# Recognition of an EfeO-type cupredoxin-like protein by an antibody Fv

The surface covered by this antibody is a stretch of β-strands and adjoining loops on an EfeO-type cupredoxin-like domain-containing protein from Micrococcaceae. It is rich in threonine, with small hydrophobic residues, an aspartate, an asparagine, an arginine and a tyrosine also within reach. All structures and outcomes here come from computation rather than measurement.

Target: MKAIQARAALPLTAALLLVGCASGGGSPGASTAQGTATASATATETTTATTAGAAITIKDFDYGAPLTVAPGAVVTVTNKDTAGHTVTVDDGSAFDVNVRGNGGTATFTAPSLPGTYPYHCTYHPNMHGTLTVK

Starting Fv: VH: EVQLEQSGAELMKPGASVKISCKATGYNIILAQLEWIKQRPGHSLEWIGEIQVLTGKTYYNEKVKGKVTFTADASSNTAYMQLSSLTSEDSAVYYCARNEVAFDYWGQGTTLTVSS VL: DIELTQSPATLSVTPGDSVSLSCRASQSVLKGLHWYQQKSHESPRLLIKYASTSLSGIPSRFSGSGSGTDFTLSINSVETEDFGVYFCQQFIDNTYTFGGGTKLDIK

Structure prediction before any mutation:
């Protein structure tokens, strides 16, 4: 019996923290007027350029808690088991992704239509999960 | 429709480097994995490796360690494979393929000839 | 590494014959086996995923079966457009190993 030792490789998930507070005064080169200011048709919310990706972490042949995502969100799957797995929609073809074992990662795009999407592992039929798109 | 258009044939000398491109249309390359495959004349398909463009993560076949480097440019929807220190054993057709569930769309192939 | 052994290496048939192409894995790949067709001077084309699931647009005369270590691609009533090389591929390991191929030739 040959055991292949895989080095732990954690995927780097880029997460940008939202800057949630406008303080009085601005940084050099940018000032935010306070009070009643005449603004152009400019959105006042600070929108981060990067939407934090939704994540599925597979461990012990389990997809974890049900996940809710926006339509078309990119979902990152991390597989902490030694066995390979898939994330395969039960009905239709909206998503079907293979994910390597031993910390492997893969991505898929969530369906564009809101709804509940049960899914499974094609290799291990007793593994079930649910993706909700709202 | 999904299409992968590869750069044209290359004739190279031993010891040189070459960069093969794979431009996608019909989908955004950050949304799927892209694979590279080698086929020497009279031989089977040999998987070279994978790039996951969203994260920048790469996987290389151990047999090509140090030979190849994958990059991608999301703004041009193009992936690249660079081969270095070319030898005659690198003479082959090289394919890129999209991997959403299996290798469902393939480029037309790029023929590389390495000769003195 | 998981090795895939395809047999026979070459299969010569007359159009209208029905054939079976074998792929054997050195250890179980569950249902993680795919089939590709490569015609002369063309890129490979995915025919069957997960041993038995046909892709959209693939003629119904192609079917796949098996799991574990023994897999079969069947072609009912071979047509002249089917001649070429057929490859199996496993997806379970970290490397995506291909078999050596079976060449389907006209008799």
């Amino acid at each position: 019996m040959k055991a292949i030792q895989a080095r732990a490789a954690l995927p780097l998930t880029a997460a940008l923290l939202l800057v949630g507070c406008a303080s009085g005064g601005g940084s050099p080169g940018a000032s935010t007027a306070q009070g009643t200011a005449t603004a152009s048709a400019t959105a006042t919310e600070t929108t981060t350029a990067t939407t934090a990706g939704a994540a599925i972490t597979i461990k012990d042949f389990d997809y974890g808690a049900p996940l809710t995502v926006a339509p078309g969100a990119v979902v990152t799957v991390t597989n902490k088991d030694t066995a390979g797995h898939t994330v395969t929609v039960d009905d239709g073809s909206a998503f079907d992704v293979n994910v390597r074992g031993n910390g492997g990662t893969a991505t898929f795009t969530a369906p564009s239509l809101p709804g509940t999407y049960p899914y499974h592992c094609t290799y291990h039929p007793n593994m079930h999960g649910t993706l909700t798109v709202k | 429709e999904v299409q992968l258009e590869q750069s044209g044939a290359e004739l190279m000398k031993p010891g040189a480097s070459v960069k093969i491109s794979c431009k996608a249309t019909g989908y955004n390359i950050i949304l799927a994995q892209l694979e590279w495959i080698k086929q020497r004349p009279g031989h089977s398909l040999e998987w070279i490796g994978e790039i996951q463009v969203l994260t920048g993560k790469t996987y290389y076949n151990e047999k090509v360690k140090g030979k190849v480097t994958f990059t991608a440019d999301a703004s041009s929807n193009t992936a690249y494979m660079q081969l270095s220190s070319l030898t005659s054993e690198d003479s082959a057709v090289y394919y890129c393929a999209r991997n959403e569930v299996a290798f469902d769309y393939w480029g037309q192939g790029t023929t590389l000839t390495v000769s003195s | 590494d998981i090795e895939l052994t395809q047999s026979p290496a070459t299969l010569s048939v007359t159009p209208g014959d029905s054939v079976s192409l074998s792929c054997r894995a050195s250890q179980s790949v569950l249902k993680g086996l795919h089939w590709y067709q490569q015609k002369s001077h063309e890129s490979p084309r995915l025919l069957i995923k997960y041993a038995s699931t046909s892709l959209s647009g693939i003629p119904s005369r192609f079917s796949g079966s098996g799991s574990g270590t023994d897999f079969t691609l069947s072609i009912n009533s071979v047509e002249t457009e089917d001649f070429g090389v057929y490859f199996c591929q496993q997806f379970i390991d970290n490397t995506y190993t291909f078999g050596g191929g079976t060449k389907l030739d006209i008799k």

H: and L: mark the binder's heavy and light chains, and residues without a prefix belong to the target. Numbering runs sequentially along each chain rather than by an antibody scheme.

At the start, the heavy chain lies against V74 and the strand from T105 to T107, while L:L30, L:Y50 and L:I92 gather around Y123. Salt bridges join H:E50 to R100 and L:K49 to D96. Each candidate is built from and compared with the reference, the best design so far.

## 1. L:L30H + L:F91S + L:Y96R

With L:L30H + L:F91S + L:Y96R, the predicted hold on the target loosens sharply. In the reference, L:L30 rests on Y123, L:F91 meets N98, and L:Y96 lies against R100 and hydrogen-bonds to it. The candidate cannot be placed reliably, so its contacts are unknown. An arginine facing R100 may be repelled, but the effects of the three changes cannot be separated. The starting design remains the reference.

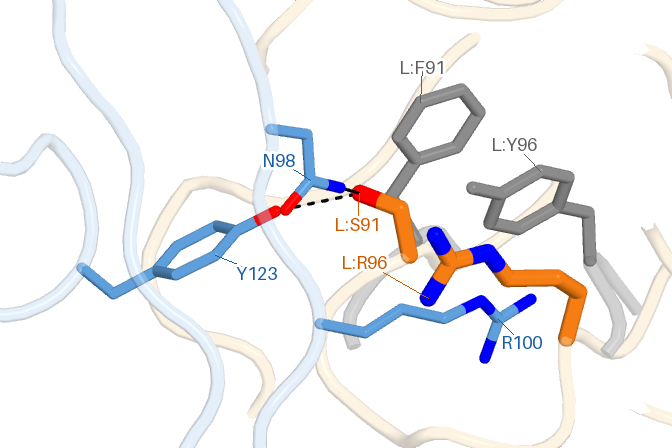
L:F91S and L:Y96R are shown with old side chains in gray, new ones in orange, and target residues N98, R100 and Y123 in blue. Each close-up shows one of several predicted models, with close polar atoms joined by dashes; the discussion ignores those that don't recur across predictions.

## 2. H:L31R + H:L54Q

For H:L31R + H:L54Q, predicted binding is essentially unaffected. H:R31 keeps the leucine's contact with V74, reaches T109 and hydrogen-bonds to the G72 backbone. H:Q54 still meets T107 and adds V74. The cost of immobilizing flexible polar side chains may offset these additions. Neither change is kept.

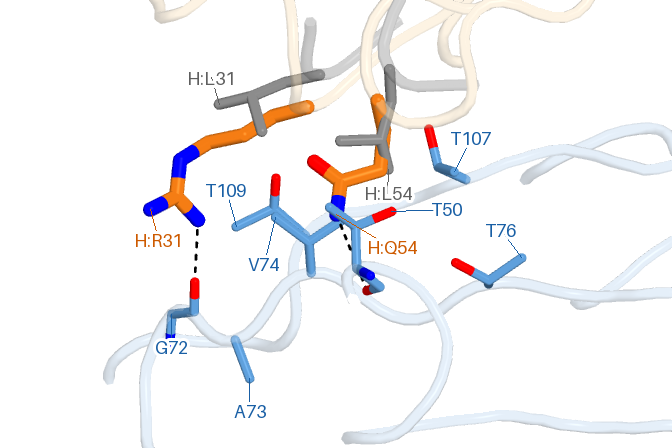
H:L31R and H:L54Q appear with target residues including G72, V74, T107 and T109.

## 3. H:T55L

Set against the reference, H:T55L is predicted to bind more strongly. The threonine in CDR-H2 has no lasting contact with the target, whereas the leucine lies across T76, T105 and T107 in a different binding pose. Threonines carry methyl groups as well as hydroxyls, so this patch plausibly offers leucine a nonpolar seat. The candidate becomes the reference.

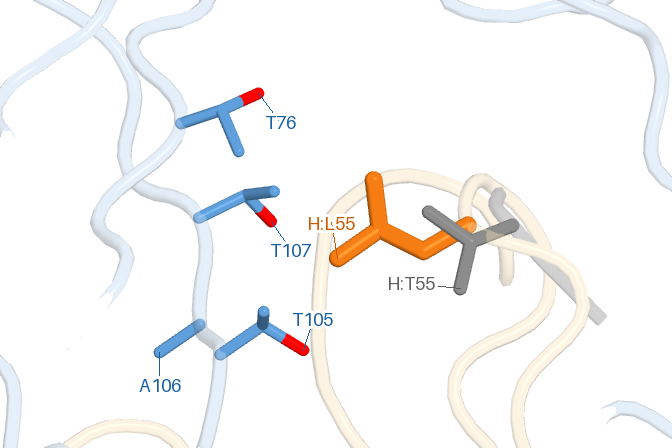
H:T55L is shown with T76, T105, A106 and T107, the old binder overlaid on the new pose.

## 4. L:G32D

With L:G32D, the modelled binder holds the target less firmly. The CDR-L1 glycine only grazes Y123. Aspartate presses against that tyrosine and hydrogen-bonds to it, and the pose changes. The new bond may not repay the cost of crowding the site or stripping water from a carboxylate. Glycine stays.

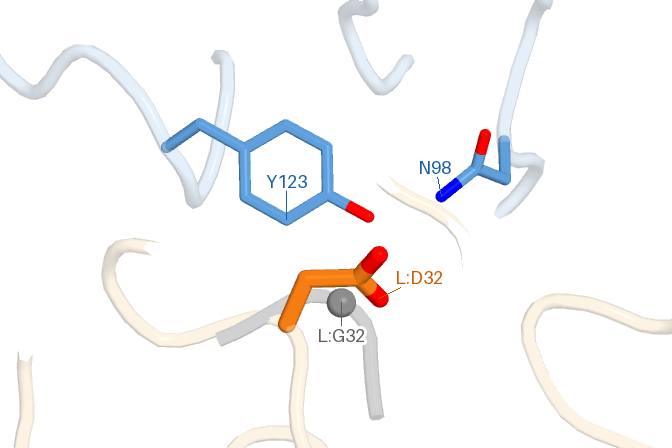
L:G32D appears with N98 and Y123.

## 5. L:D93L

Under L:D93L, computed binding is about the same. Although the pose differs, neither aspartate nor leucine at this CDR-L3 position engages the target steadily, which probably explains why losing the charge matters so little. The reference stands.

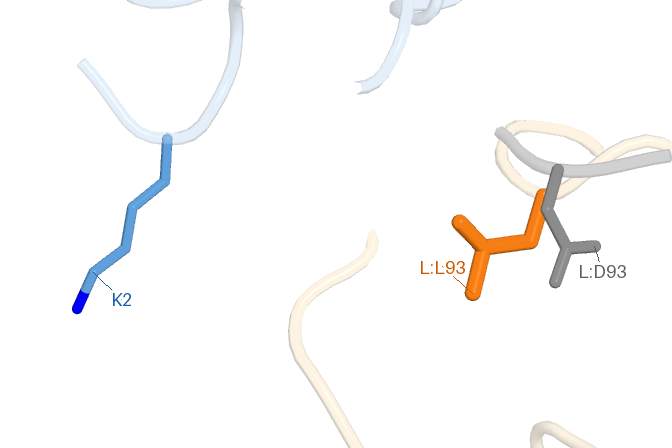
L:D93L is shown with target residue K2.

## 6. H:K57D + H:V101S + L:F91S

Computationally, the binder carrying H:K57D + H:V101S + L:F91S binds more favorably than the reference. Where H:K57 only brushes G103 and T105, the shorter aspartate hydrogen-bonds to T105. In CDR-H3, serine preserves the valine's contact with D96. In CDR-L3, the phenylalanine's packing against N98 gives way to hydrogen bonds from the L:S91 backbone to N98 and from its side chain to Y123.

Small polar groups may suit these polar partners, but the pose also changes, and no single change can claim the gain. All three are carried forward.

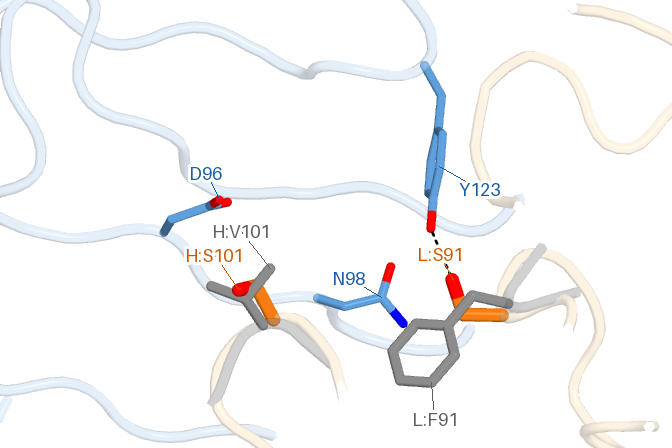
L:F91S and H:V101S appear with D96, N98 and Y123, the old binder superimposed on the new pose.

## 7. L:I92L

With L:I92L, the predicted hold on the target tightens. Both isomers rest against Y123, so the contacts alone do not explain the gain. Moving the branch point away from the backbone may ease the fit against the ring as the pose shifts. The change joins the reference.

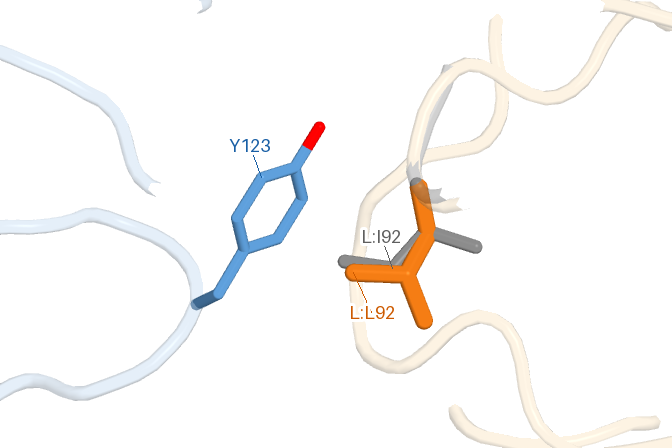
L:I92L is shown with Y123, the old binder overlaid on the new pose.

## 8. H:I30T + H:E100I

In the case of H:I30T + H:E100I, predicted binding is largely unaffected. H:T30 loses the hydrogen bond that the isoleucine's backbone makes to T107. H:E100 only skims D96 and V97, whereas H:I100 pairs its backbone with that of N98.

As the pose shifts, H:Q33 trades a bond to the T107 backbone for one to the N98 backbone, L:L92 pairs backbones with G84, and L:N94 meets N102. Meanwhile H:L54 leaves T107, and H:S101 loses a hydrogen bond to D96. Gains and losses appear to cancel, and neither change is kept.

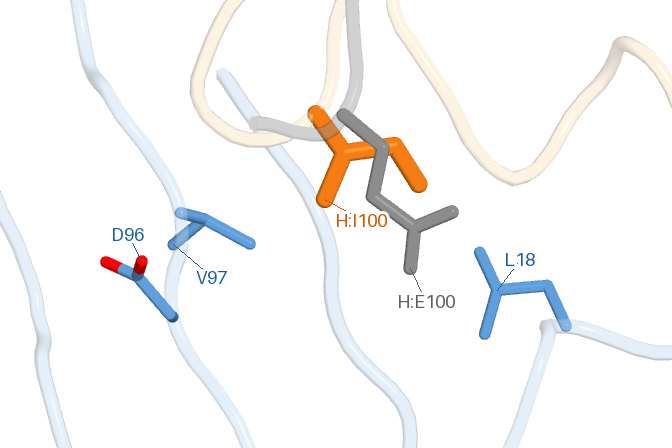
H:E100I appears with target residues L18, D96 and V97, the old binder placed on the new pose.

## 9. H:E100I

Compared with the reference, H:E100I alone is predicted to be roughly equivalent. Like the glutamate, isoleucine stays at the fringe of D96 and V97, and it just brushes N98. The shifted pose loses the bond from H:S101 to D96 and the packing of L:Y96 against R100. Neither side chain at this CDR-H3 position seems to contribute much, and glutamate stays.

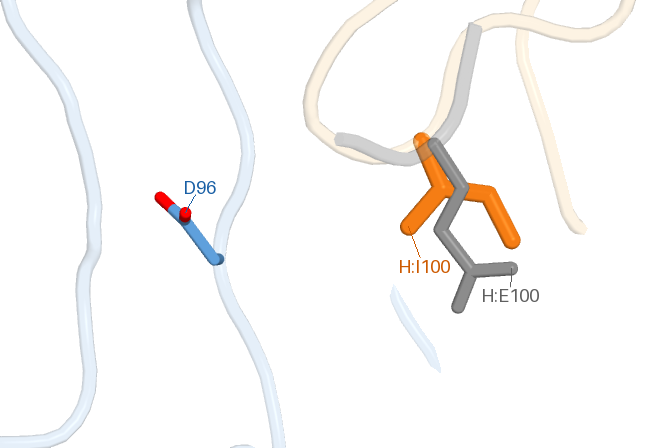
H:E100I is shown with D96, the old binder overlaid on the new pose.

## 10. H:Y59R + L:Y96F

With H:Y59R + L:Y96F, the binder is expected to hold the target less firmly. H:Y59 lies against Q5, R100 and G104 and hydrogen-bonds to the backbone and side chain of T105. Arginine keeps only the R100 contact, bringing like charges together. L:F96 lacks the tyrosine's hydroxyl, loses its bond to N98 and no longer leans on R100. Repulsion and lost hydrogen bonds could both contribute. Both tyrosines are retained.

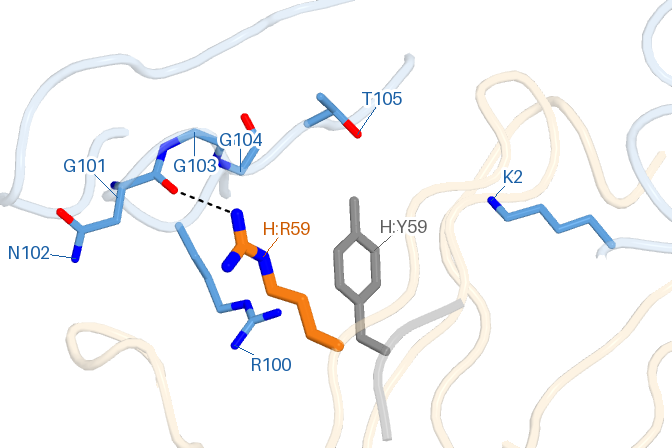
H:Y59R appears with K2 and the target segment from R100 to T105.

## 11. H:E50K

Under H:E50K, predicted binding to the target is worse. The CDR-H2 glutamate forms a salt bridge with R100, while lysine finds no stable partner on the target. The pose shifts, and L:Y96 also loses its packing against R100. This single change suggests that charge pairing helps seat the target's arginine between the two chains. The reference stands.

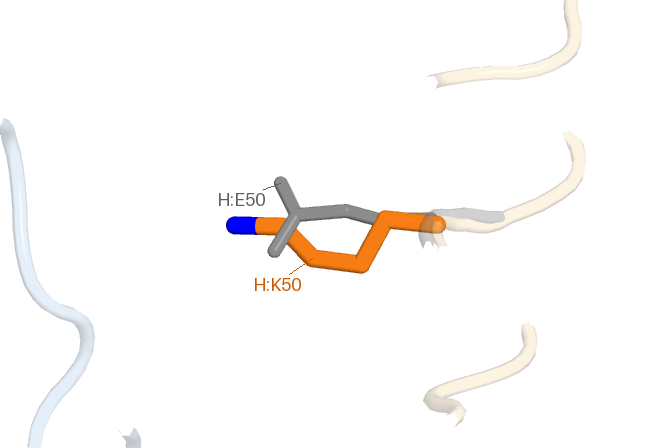
H:E50K is shown with the old binder overlaid on the new pose and no target residue near enough to draw.

## 12. H:Y59W + L:G32W + L:N94S

Computationally, the binder carrying H:Y59W + L:G32W + L:N94S binds far less favorably than the reference. In the reference, H:Y59 engages R100 and T105, and L:G32 sits at the edge of Y123. L:N94 touches K2, bonds through its backbone to R100 and hydrogen-bonds to the G101 backbone. No trustworthy pose emerges for the candidate. The bulky indoles may crowd the interface, though losing the asparagine could also matter. All three changes are discarded.

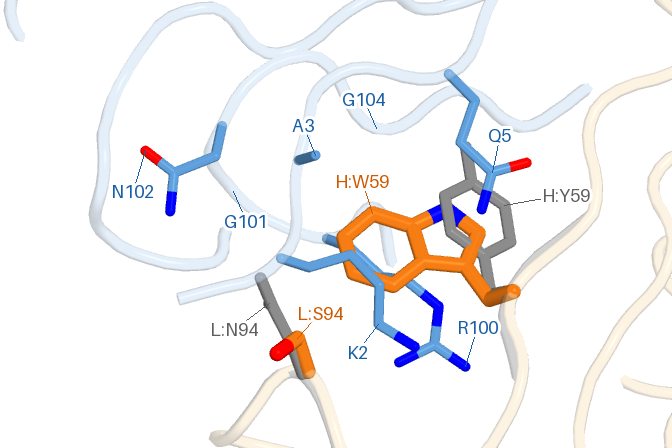
H:Y59W and L:N94S appear with target residues including K2, Q5, R100 and G101, the candidate laid onto the earlier design's pose.

## 13. H:E35W

With H:E35W, the modelled hold on the target is about unchanged. The CDR-H1 glutamate scarcely reaches R100, and tryptophan, in a different pose, makes no persistent target contact. Unlike H:E50, this acid seems dispensable for binding. Replacing it brings no advantage, so it stays.

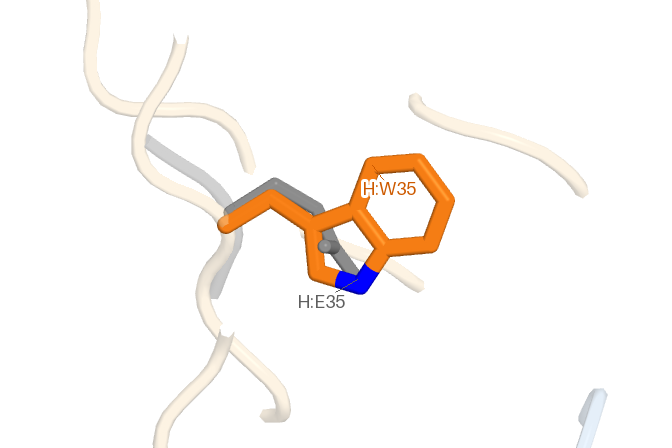
H:E35W is shown with the old binder superimposed on the new pose and no target residue within drawing range.

## 14. H:L31G + L:D93L

For H:L31G + L:D93L, predicted binding improves. H:L31 rests on V74 and bonds through its backbone to T107. Glycine instead pairs its backbone with that of T109, while neighboring H:I30 takes over V74. L:D93 only grazes R100, and its replacement has no steady contact. In the shifted pose, L:N94 loses its bond to G101.

Glycine may let CDR-H1 settle along the target strand. The neutral result for L:D93L in candidate 5 also points toward the glycine, but that comparison uses an earlier reference, so the attribution is tentative. Both changes are kept.

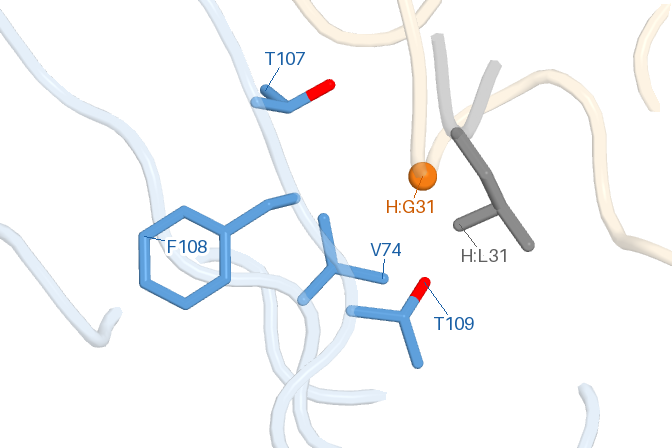
H:L31G appears with V74, T107, F108 and T109.

## The resulting design

Candidate 14 is the best overall and is predicted to bind far better than the start, with a confidently modelled interface. It carries H:L31G + H:T55L + H:K57D + H:V101S + L:F91S + L:I92L + L:D93L.

Final Fv: VH: EVQLEQSGAELMKPGASVKISCKATGYNIIGAQLEWIKQRPGHSLEWIGEIQVLLGDTYYNEKVKGKVTFTADASSNTAYMQLSSLTSEDSAVYYCARNESAFDYWGQGTTLTVSS VL: DIELTQSPATLSVTPGDSVSLSCRASQSVLKGLHWYQQKSHESPRLLIKYASTSLSGIPSRFSGSGSGTDFTLSINSVETEDFGVYFCQQSLLNTYTFGGGTKLDIK

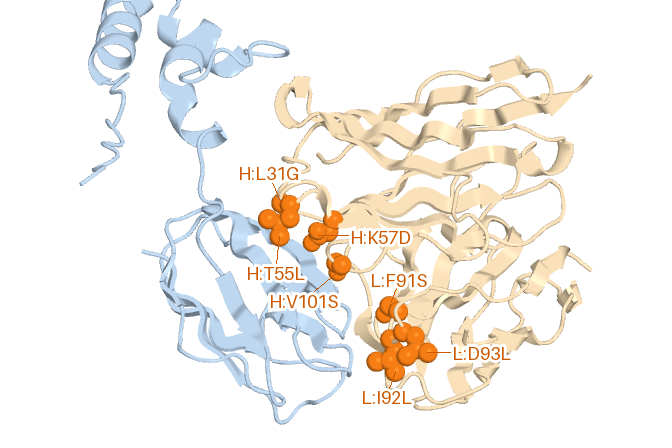
The whole final complex shows the target in pale blue and the binder in pale orange, with side chains that differ from the start as orange spheres.

## What this target wants from a binder

Along the strand from T105 to T109, the predictions favor hydrogen bonds flanked by aliphatic packing. The CDR-H1 backbone, H:Q33, H:Q52 and H:D57 supply the bonds. H:L54 and H:L55 cover the threonines, and H:I30 covers nearby V74.

Around R100, they favor an acid at H:E50 and tyrosines at H:Y59 and L:Y96, which flank the arginine while bonding to T105 and N98. At Y123, they favor leucine over isoleucine at L:92, alongside L:L30, L:Y50 and the small polar L:S91. The salt bridge from L:K49 to D96 is present at both start and finish, though no candidate tests it.

The predictions argue against new positive charge facing R100 and against aspartate in place of L:G32. Tryptophans at H:59 and L:32 are suspect too, but are tried only in combination. Changes at marginal positions such as H:35 and H:100 offer little, and an added hydrogen bond does not by itself ensure stronger predicted binding.